The site on this EF-hand domain-containing protein, from an unclassified Leptolyngbyaceae, posed a problem of mixed chemistry. Its largely helical surface interspersed carboxylates with valines and leucines, so an antibody Fv had to cover nonpolar patches without depriving nearby charges of water or hydrogen-bond partners. All structures and binding effects described here were computed, and none was measured.

Target sequence: MLEEENLLQIIHRRLSADAQARLSYLRQRNEDGEITEMEHQELLNYVGRVEQQDVERTEALVRLAQVRGVELREFLENGEYL

Starting Fv: VH: QVQLQESGPGLVAPSQSLSITCTVSGFSLSDYRVNWVRQPPGKGLEWLGMISDLGKGYYNSALKSRLSISKDNSKSQVFLKMNSLHTDDTARYYCARQEHFSLRYWGQGTTVTVSS VL: DIVLTQSPASLSASVGETVTITCRASGNVTDLLAWYQQKQGKSPQLLVYYASSLADGVPSRFSGSGSGTQYSLKINSLQPDDFGSYYCQHLFFTSTFGGGTKLEIK

Predicted starting complex, target first:
Amino acid sequence: MLEEENLLQIIHRRLSADAQARLSYLRQRNEDGEITEMEHQELLNYVGRVEQQDVERTEALVRLAQVRGVELREFLENGEYL
Amino acid sequence: QVQLQESGPGLVAPSQSLSITCTVSGFSLSDYRVNWVRQPPGKGLEWLGMISDLGKGYYNSALKSRLSISKDNSKSQVFLKMNSLHTDDTARYYCARQEHFSLRYWGQGTTVTVSS
Amino acid sequence: DIVLTQSPASLSASVGETVTITCRASGNVTDLLAWYQQKQGKSPQLLVYYASSLADGVPSRFSGSGSGTQYSLKINSLQPDDFGSYYCQHLFFTSTFGGGTKLEIK
């Protein structure tokens, strides 16, 4: 179903491997107290992107549970449906 | 065992700032979201905000201009700061760990009184 | 912003009775709704999450139901320990609580 295909695309969206590696590096610099002002702004941008994707993913998961007629608890807590 | 414990100043003067620390144990702040909730004496629960596992803050829209939430994962501490206090900010302040889009584990709360 | 309206605000009942508390949302909360019990002087305790899933350790005489904008908490065969305040909550990335329902012994 076309709606379900769109929901699955959103659910599976991830940062690229390079972006994830950069984010991990910046988080470590921040925890070590070595992060520069420019690096900190870059870190905040990545966190903003990841959090927005998490909001969209969660909304898509809830909608997919409705489309498939599955209880929310079973769906969100049981990865078999994904 | 999952535990949360709030520590705050007890008494604060109006117009000053409130700082409360939630110290957690039994889980990593990098894995779970922590929420702040308050309860004025004899009244209901009011959600203040949440800090995500990634460190992004979400806030009650009515309080957003005065409120900030931050954390230090390495110290297992979450921080609530509220500026420009009024006597209406007198309440018991709780931190709670989010699970299943609900608040499963709560601290005991700490009472803050805003008075001259 | 979602507003949750609980009814009734207070309720008197006897041990052994069945009571129902309702929570109306100003918009569809998609079953992301929890119920809490709070006894005087204590922290809130989770009863129900995802509208109808019972939290671990909660007696089966508690049940949650509803969908969309209308949700209910039902307590069958009230016990002395059930008296206190009850709150509904919608929690997604931001959150709101209902105004509460105080359940008193008649």
């Amino acid at each position: 179903m076309l709606e379900e295909e769109n929901l699955l695309q959103i659910i599976h969206r991830r940062l690229s491997a390079d972006a994830q590696a950069r984010l991990s590096y910046l988080r470590q610099r921040n925890e070590d107290g070595e992060i520069t002002e420019m690096e900190h702004q870059e870190l905040l941008n990545y966190v903003g992107r990841v959090e927005q994707q998490d909001v969209e993913r969660t909304e898509a998961l809830v909608r997919l549970a409705q489309v498939r007629g599955v209880e929310l608890r079973e769906f969100l807590e049981n990865g078999e449906y994904l | 065992q999952v535990q949360l414990q709030e520590s705050g100043p007890g008494l604060v003067a109006p117009s000053q700032s409130l700082s409360i620390t939630c110290t957690v144990s039994g889980f990593s702040l990098s894995d779970y979201r922590v929420n702040w909730v308050r309860q004025p004496p004899g009244k209901g629960l009011e959600w203040l905000g949440m800090i995500s596992d990634l460190g992004k803050g979400y806030y009650n829209s009515a309080l957003k201009s005065r409120l900030s939430i931050s954390k230090d994962n390495s110290k297992s501490q979450v921080f609530l700061k509220m500026n420009s206090l009024h006597t209406d900010d007198t309440a018991r302040y709780y931190c709670a760990r989010q699970e299943h889009f609900s608040l499963r584990y709560w601290g005991q709360g700490t009472t803050v009184t805003v008075s001259s | 912003d979602i507003v949750l309206t609980q009814s009734p605000a207070s309720l008197s009942a006897s041990v052994g009775e069945t009571v129902t508390i309702t929570c109306r949302a100003s918009g569809n909360v998609t079953d992301l709704l929890a119920w809490y019990q709070q006894k005087q002087g204590k922290s809130p305790q989770l009863l129900v999450y995802y509208a109808s899933s019972l939290a671990d350790g909660v007696p089966s005489r508690f049940s949650g139901s509803g969908s969309g904008t209308q949700y209910s908490l039902k307590i069958n065969s009230l016990q002395p320990d059930d008296f206190g305040s009850y709150y509904c909550q919608h929690l997604f990335f931001t959150s709101t609580f209902g105004g509460g329902t105080k359940l008193e012994i008649k």

Each chain was numbered sequentially. Antibody residues carry a VH or VL label, and unlabelled residues belong to the target. Each mutant was built on, and compared with, the best design so far, termed the incumbent.

## Mutant 1: VH R33Y/VL F93R

VH Arg33 in CDR-H1 formed a salt bridge with Asp54, while VL Phe93 in CDR-L3 lay against Asp54 and Val55. Replacing both was disfavored by the calculation. No reliable binding mode emerged. Losing either the ion pair or the aromatic packing could have been responsible.

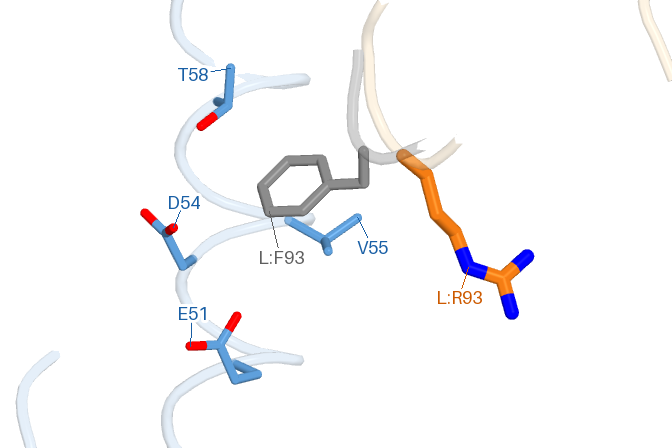
VL F93R overlaid on the incumbent's pose near Glu51, Asp54, Val55 and Thr58, with the old side chain gray, the new one orange and target residues blue. Only one of the repeated predictions is pictured each time, with dashes for its possible hydrogen bonds; the text goes by what most predictions agree on, which may be fewer bonds.

## Mutant 2: VL S53F

VL Ser53 in CDR-L2 only grazed Arg73. Phenylalanine here was expected to hurt, and the complex could not be modelled with confidence. A large nonpolar ring may have suited this charged edge poorly.

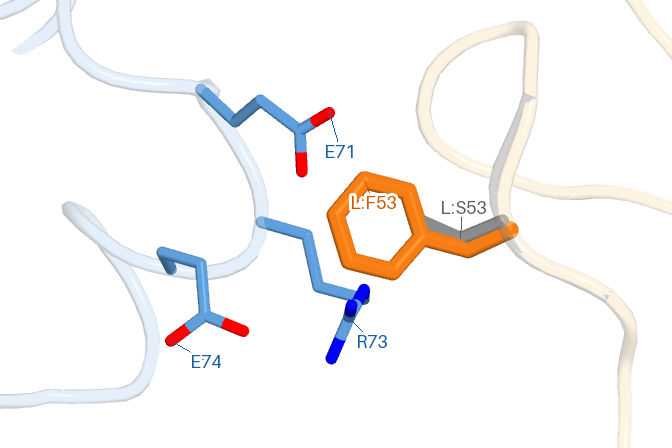
VL S53F overlaid on the incumbent's pose, with Glu71, Arg73 and Glu74.

## Mutant 3: VH L54R

VH Leu54 in CDR-H2 rested on Val50 and Glu51. The calculation disfavored arginine and gave no dependable pose. Although arginine can pair with glutamate, it probably replaced leucine's compact nonpolar surface poorly.

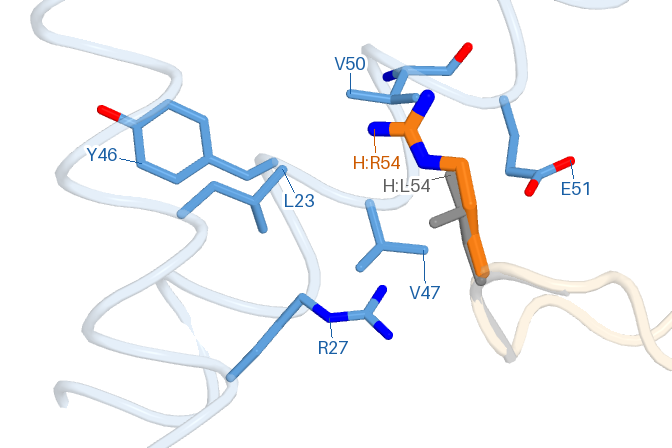
VH L54R overlaid on the incumbent's pose, with Arg27, Val47, Val50, Glu51 and neighbours.

## Mutant 4: VL S53V

A smaller hydrophobic residue replaced VL Ser53 at its glancing contact with Arg73. Valine was also expected to hurt, leaving the placement of the Fv uncertain. Both substitutions removed a hydroxyl and added bulk, suggesting a preference for a small polar residue.

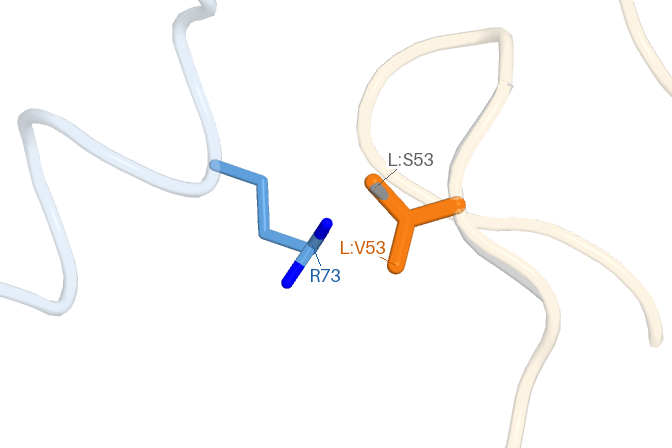
VL S53V overlaid on the incumbent's pose beside Arg73.

## Mutant 5: VL L32V

VL Leu32 in CDR-L1 made a hydrophobic contact with Leu72. Shortening it to valine was disfavored. The model settled on no clear arrangement, perhaps because valine could not fill the same space against Leu72.

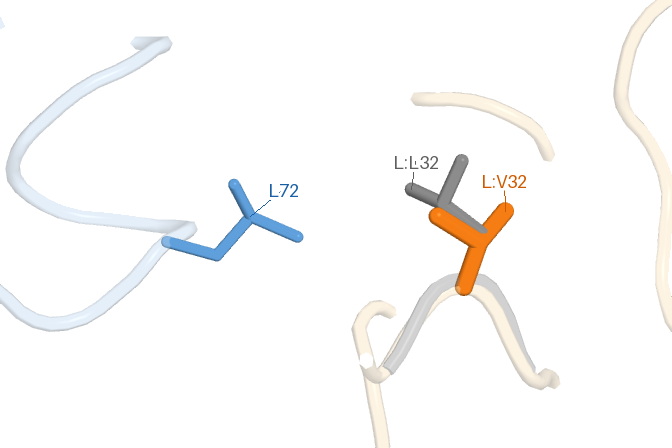
VL L32V overlaid on the incumbent's pose beside Leu72.

## Mutant 6: VL T30I

VL Thr30, also in CDR-L1, sat against Val62. Isoleucine was expected to hurt and yielded no trustworthy pose. The original contact did not explain this, since isoleucine would ordinarily suit a valine neighbour.

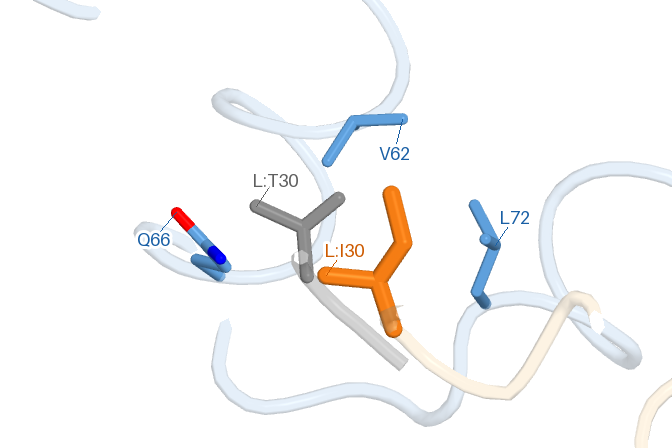
VL T30I with Val62, Gln66 and Leu72.

## Mutant 7: VL Y50D

VL Tyr50 in CDR-L2 spanned Leu72, Arg73, Leu76 and Glu77, and hydrogen-bonded to the last. The calculation disfavored aspartate, for which the docking was unresolved. The change probably sacrificed broad ring packing while bringing a negative charge toward Glu77.

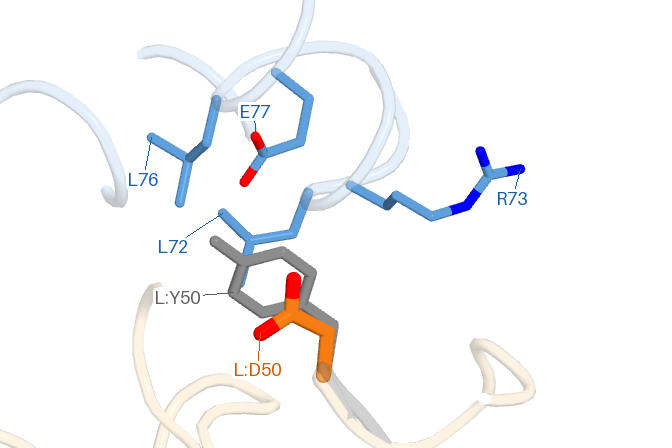
VL Y50D overlaid on the incumbent's pose, with Leu72, Arg73, Leu76 and Glu77.

## Mutant 8: VH Y58K/VL L32Y

VH Tyr58 in CDR-H2 hydrogen-bonded to Glu51, and VL Leu32 touched Leu72. Together, these changes were expected to hurt. No convincing complex was obtained, and this mutant could not distinguish a disrupted hydrogen bond from a poor fit at Leu72.

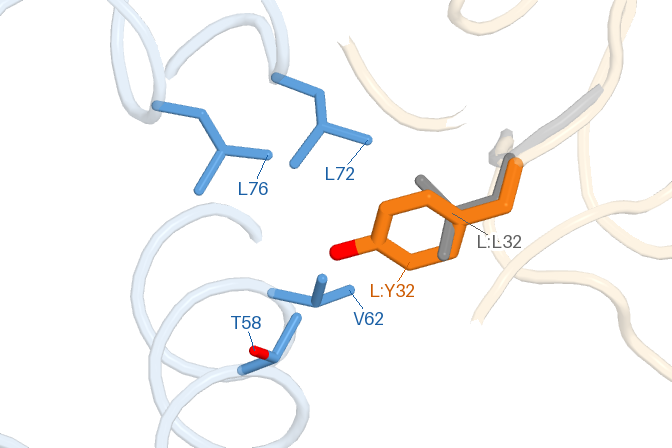
VL L32Y overlaid on the incumbent's pose, with Thr58, Val62, Leu72 and Leu76.

## Mutant 9: VH H100K/VL F92N

VH His100 in CDR-H3 touched and hydrogen-bonded to Glu77, while VL Phe92 in CDR-L3 covered Thr58 and Glu59. The double mutant was disfavored and lacked a well-defined pose. Either ring may have supplied packing that its replacement could not.

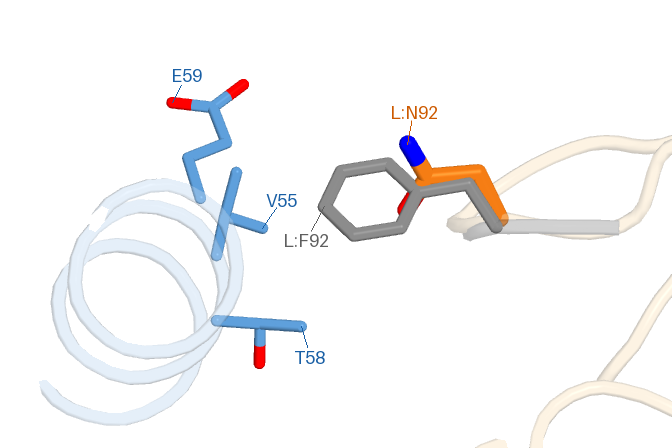
VL F92N overlaid on the incumbent's pose, with Val55, Thr58 and Glu59.

## Mutant 10: VH L54Y

Tyrosine took the place of VH Leu54 against Val50 and Glu51. It was expected to hurt, and the binding geometry remained uncertain. Like arginine, tyrosine is longer and more polar than leucine, so the position seemed to prefer a compact aliphatic group. The starting Fv remained the incumbent.

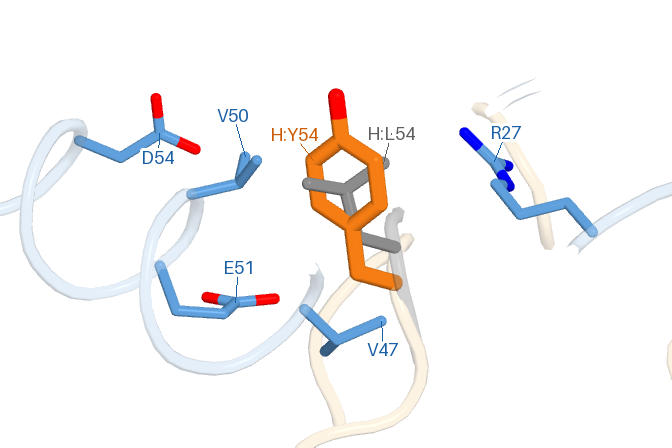
VH L54Y with Arg27, Val47, Val50, Glu51 and Asp54.

## Mutant 11: VL V29A

VL Val29 in CDR-L1 had no persistent contact with the target. Trimming it to alanine was strongly favored by the calculation, and this mutant became the incumbent. VL Ala29 made no lasting contact either, but VH Leu54 gained packing against Arg27 and Val47, and framework VH Asn73 gained a hydrogen bond to Glu31. The effect was presumably indirect, perhaps an adjustment of the loop that let the whole Fv sit differently.

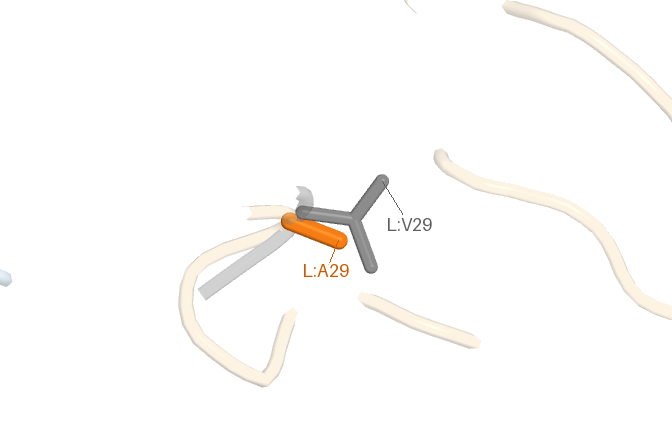
VL V29A, with no target residue near enough to be drawn.

## Mutant 12: VL S52D

VL Ser52 in CDR-L2 likewise lacked a stable target contact. Aspartate was expected to help and was carried forward. It formed no steady contact itself, but the hydrogen bond from VL Tyr50 to Glu77, seen in the starting Fv, reappeared. A subtle repositioning of CDR-L2 was possible, although the contacts left the cause unclear.

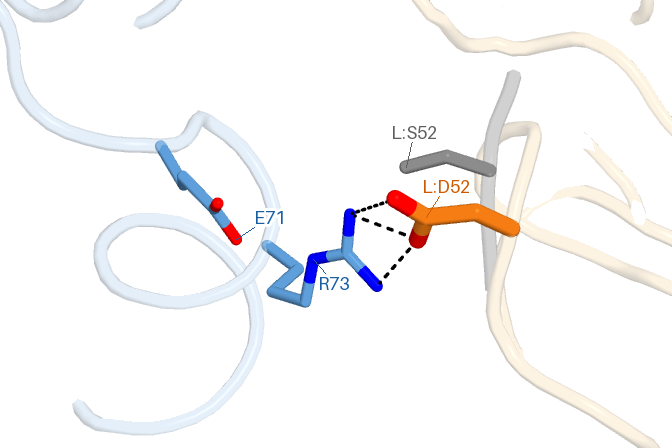
VL S52D with Glu71 and Arg73.

## Mutant 13: VH S52T

VH Ser52 in CDR-H2 donated a hydrogen bond to Glu51. Threonine, despite retaining the hydroxyl, was strongly disfavored. VH Thr52 kept the bond and added packing against Glu51, but VH Tyr58 lost its own hydrogen bond to that glutamate. The extra methyl group probably disturbed an arrangement in which two hydroxyls shared one carboxylate.

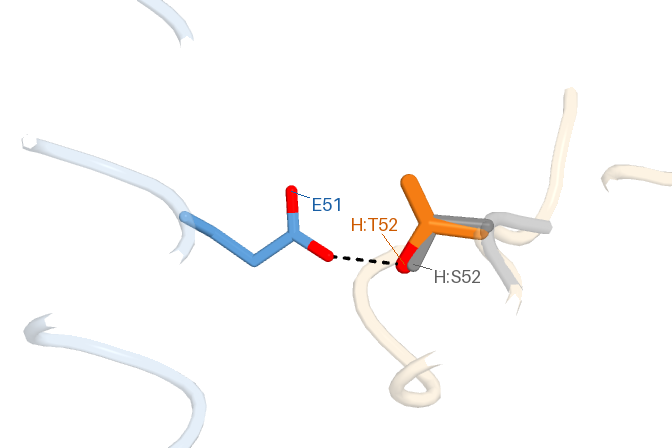
VH S52T beside Glu51.

## Mutant 14: VH K56Y/VL F93Y

VH Lys56 in CDR-H2 leaned on Glu51 without a salt bridge, and VL Phe93 now touched Asp54, Val55 and Thr58. The calculation favored the two tyrosines, and both entered the incumbent. VH Tyr56 covered Val47, Gly48 and Glu51, while VH Tyr58 gained packing on Glu51. VL Tyr93 kept the earlier ring contacts and added hydrogen bonds to Thr58 and to both the side chain and backbone of Asp54. Broader coverage and new polar bonds were both plausible contributors, but neither change was tested alone.

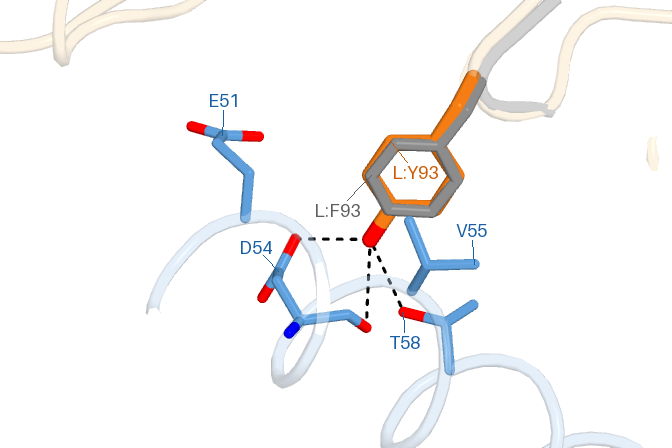
VL F93Y with Glu51, Asp54, Val55 and Thr58.

## Mutant 15: VH Y58K

VH Tyr58, now both packed against and hydrogen-bonded to Glu51, was changed to lysine on its own. This was expected to hurt greatly, and the incumbent was retained. No credible pose was found. A flexible cation apparently could not substitute for a ring holding its hydroxyl in place, which may also have contributed to the result for mutant 8.

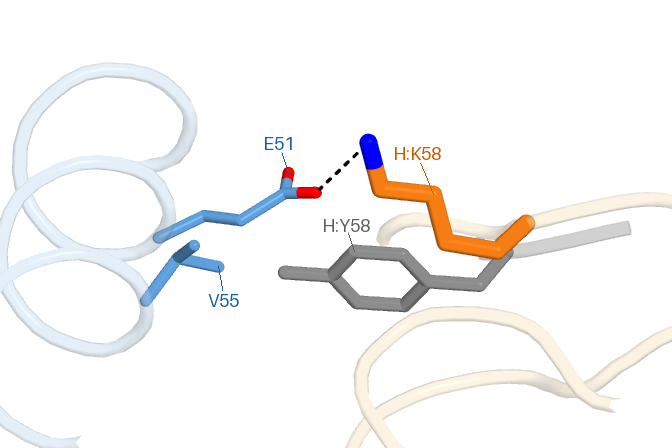
VH Y58K with Glu51 and Val55.

## The resulting design

The best design overall was mutant 14, carrying VH K56Y and VL V29A/S52D/F93Y. It was strongly favored over the starting Fv, and its interface was predicted with confidence.

Final Fv: VH: QVQLQESGPGLVAPSQSLSITCTVSGFSLSDYRVNWVRQPPGKGLEWLGMISDLGYGYYNSALKSRLSISKDNSKSQVFLKMNSLHTDDTARYYCARQEHFSLRYWGQGTTVTVSS VL: DIVLTQSPASLSASVGETVTITCRASGNATDLLAWYQQKQGKSPQLLVYYADSLADGVPSRFSGSGSGTQYSLKINSLQPDDFGSYYCQHLFYTSTFGGGTKLEIK

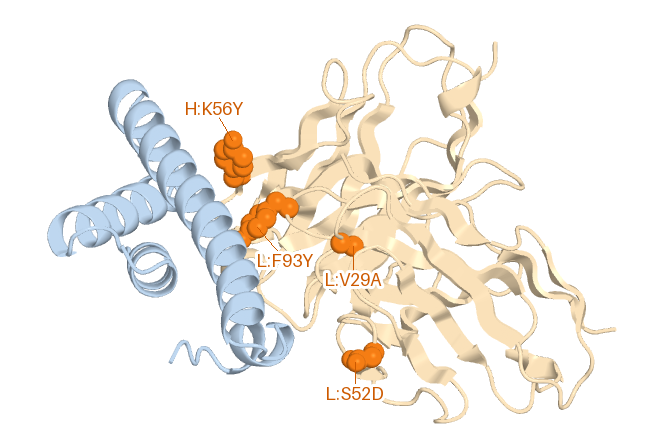
The whole final complex, with the target pale blue, the Fv pale orange and side chains differing from the start as orange spheres.

## What the predictions favored

The predictions favored meeting this acidic surface largely with hydroxyls and rings. Glu51 took hydrogen bonds from VH Ser52 and VH Tyr58, with VH Tyr56 packed alongside. Asp54 paired with VH Arg33 and VL Tyr93, and Glu77 with VH His100 and VL Tyr50. Between these anchors, VH Phe101 and VL Phe92 covered Thr58.

Nonpolar patches were best served by leucine, at VH 54 against Val47 and Val50 and at VL 32 against Leu72. At the margins, the calculations preferred VL Thr30 beside Val62 and VL Ser53, which ultimately hydrogen-bonded to Arg73. Away from direct contact, they favored VL Ala29 and VL Asp52, even though the latter lay near the like-charged Glu71.

The changes to avoid were added bulk at VH 52, VH 54, VL 30 or VL 53, a shorter side chain at VL 32, and a charged residue in place of VH Tyr58 or VL Tyr50. No mutant that introduced lysine or arginine was favored, so preserving shape and hydrogen-bond geometry appeared a better guide than adding opposite charge.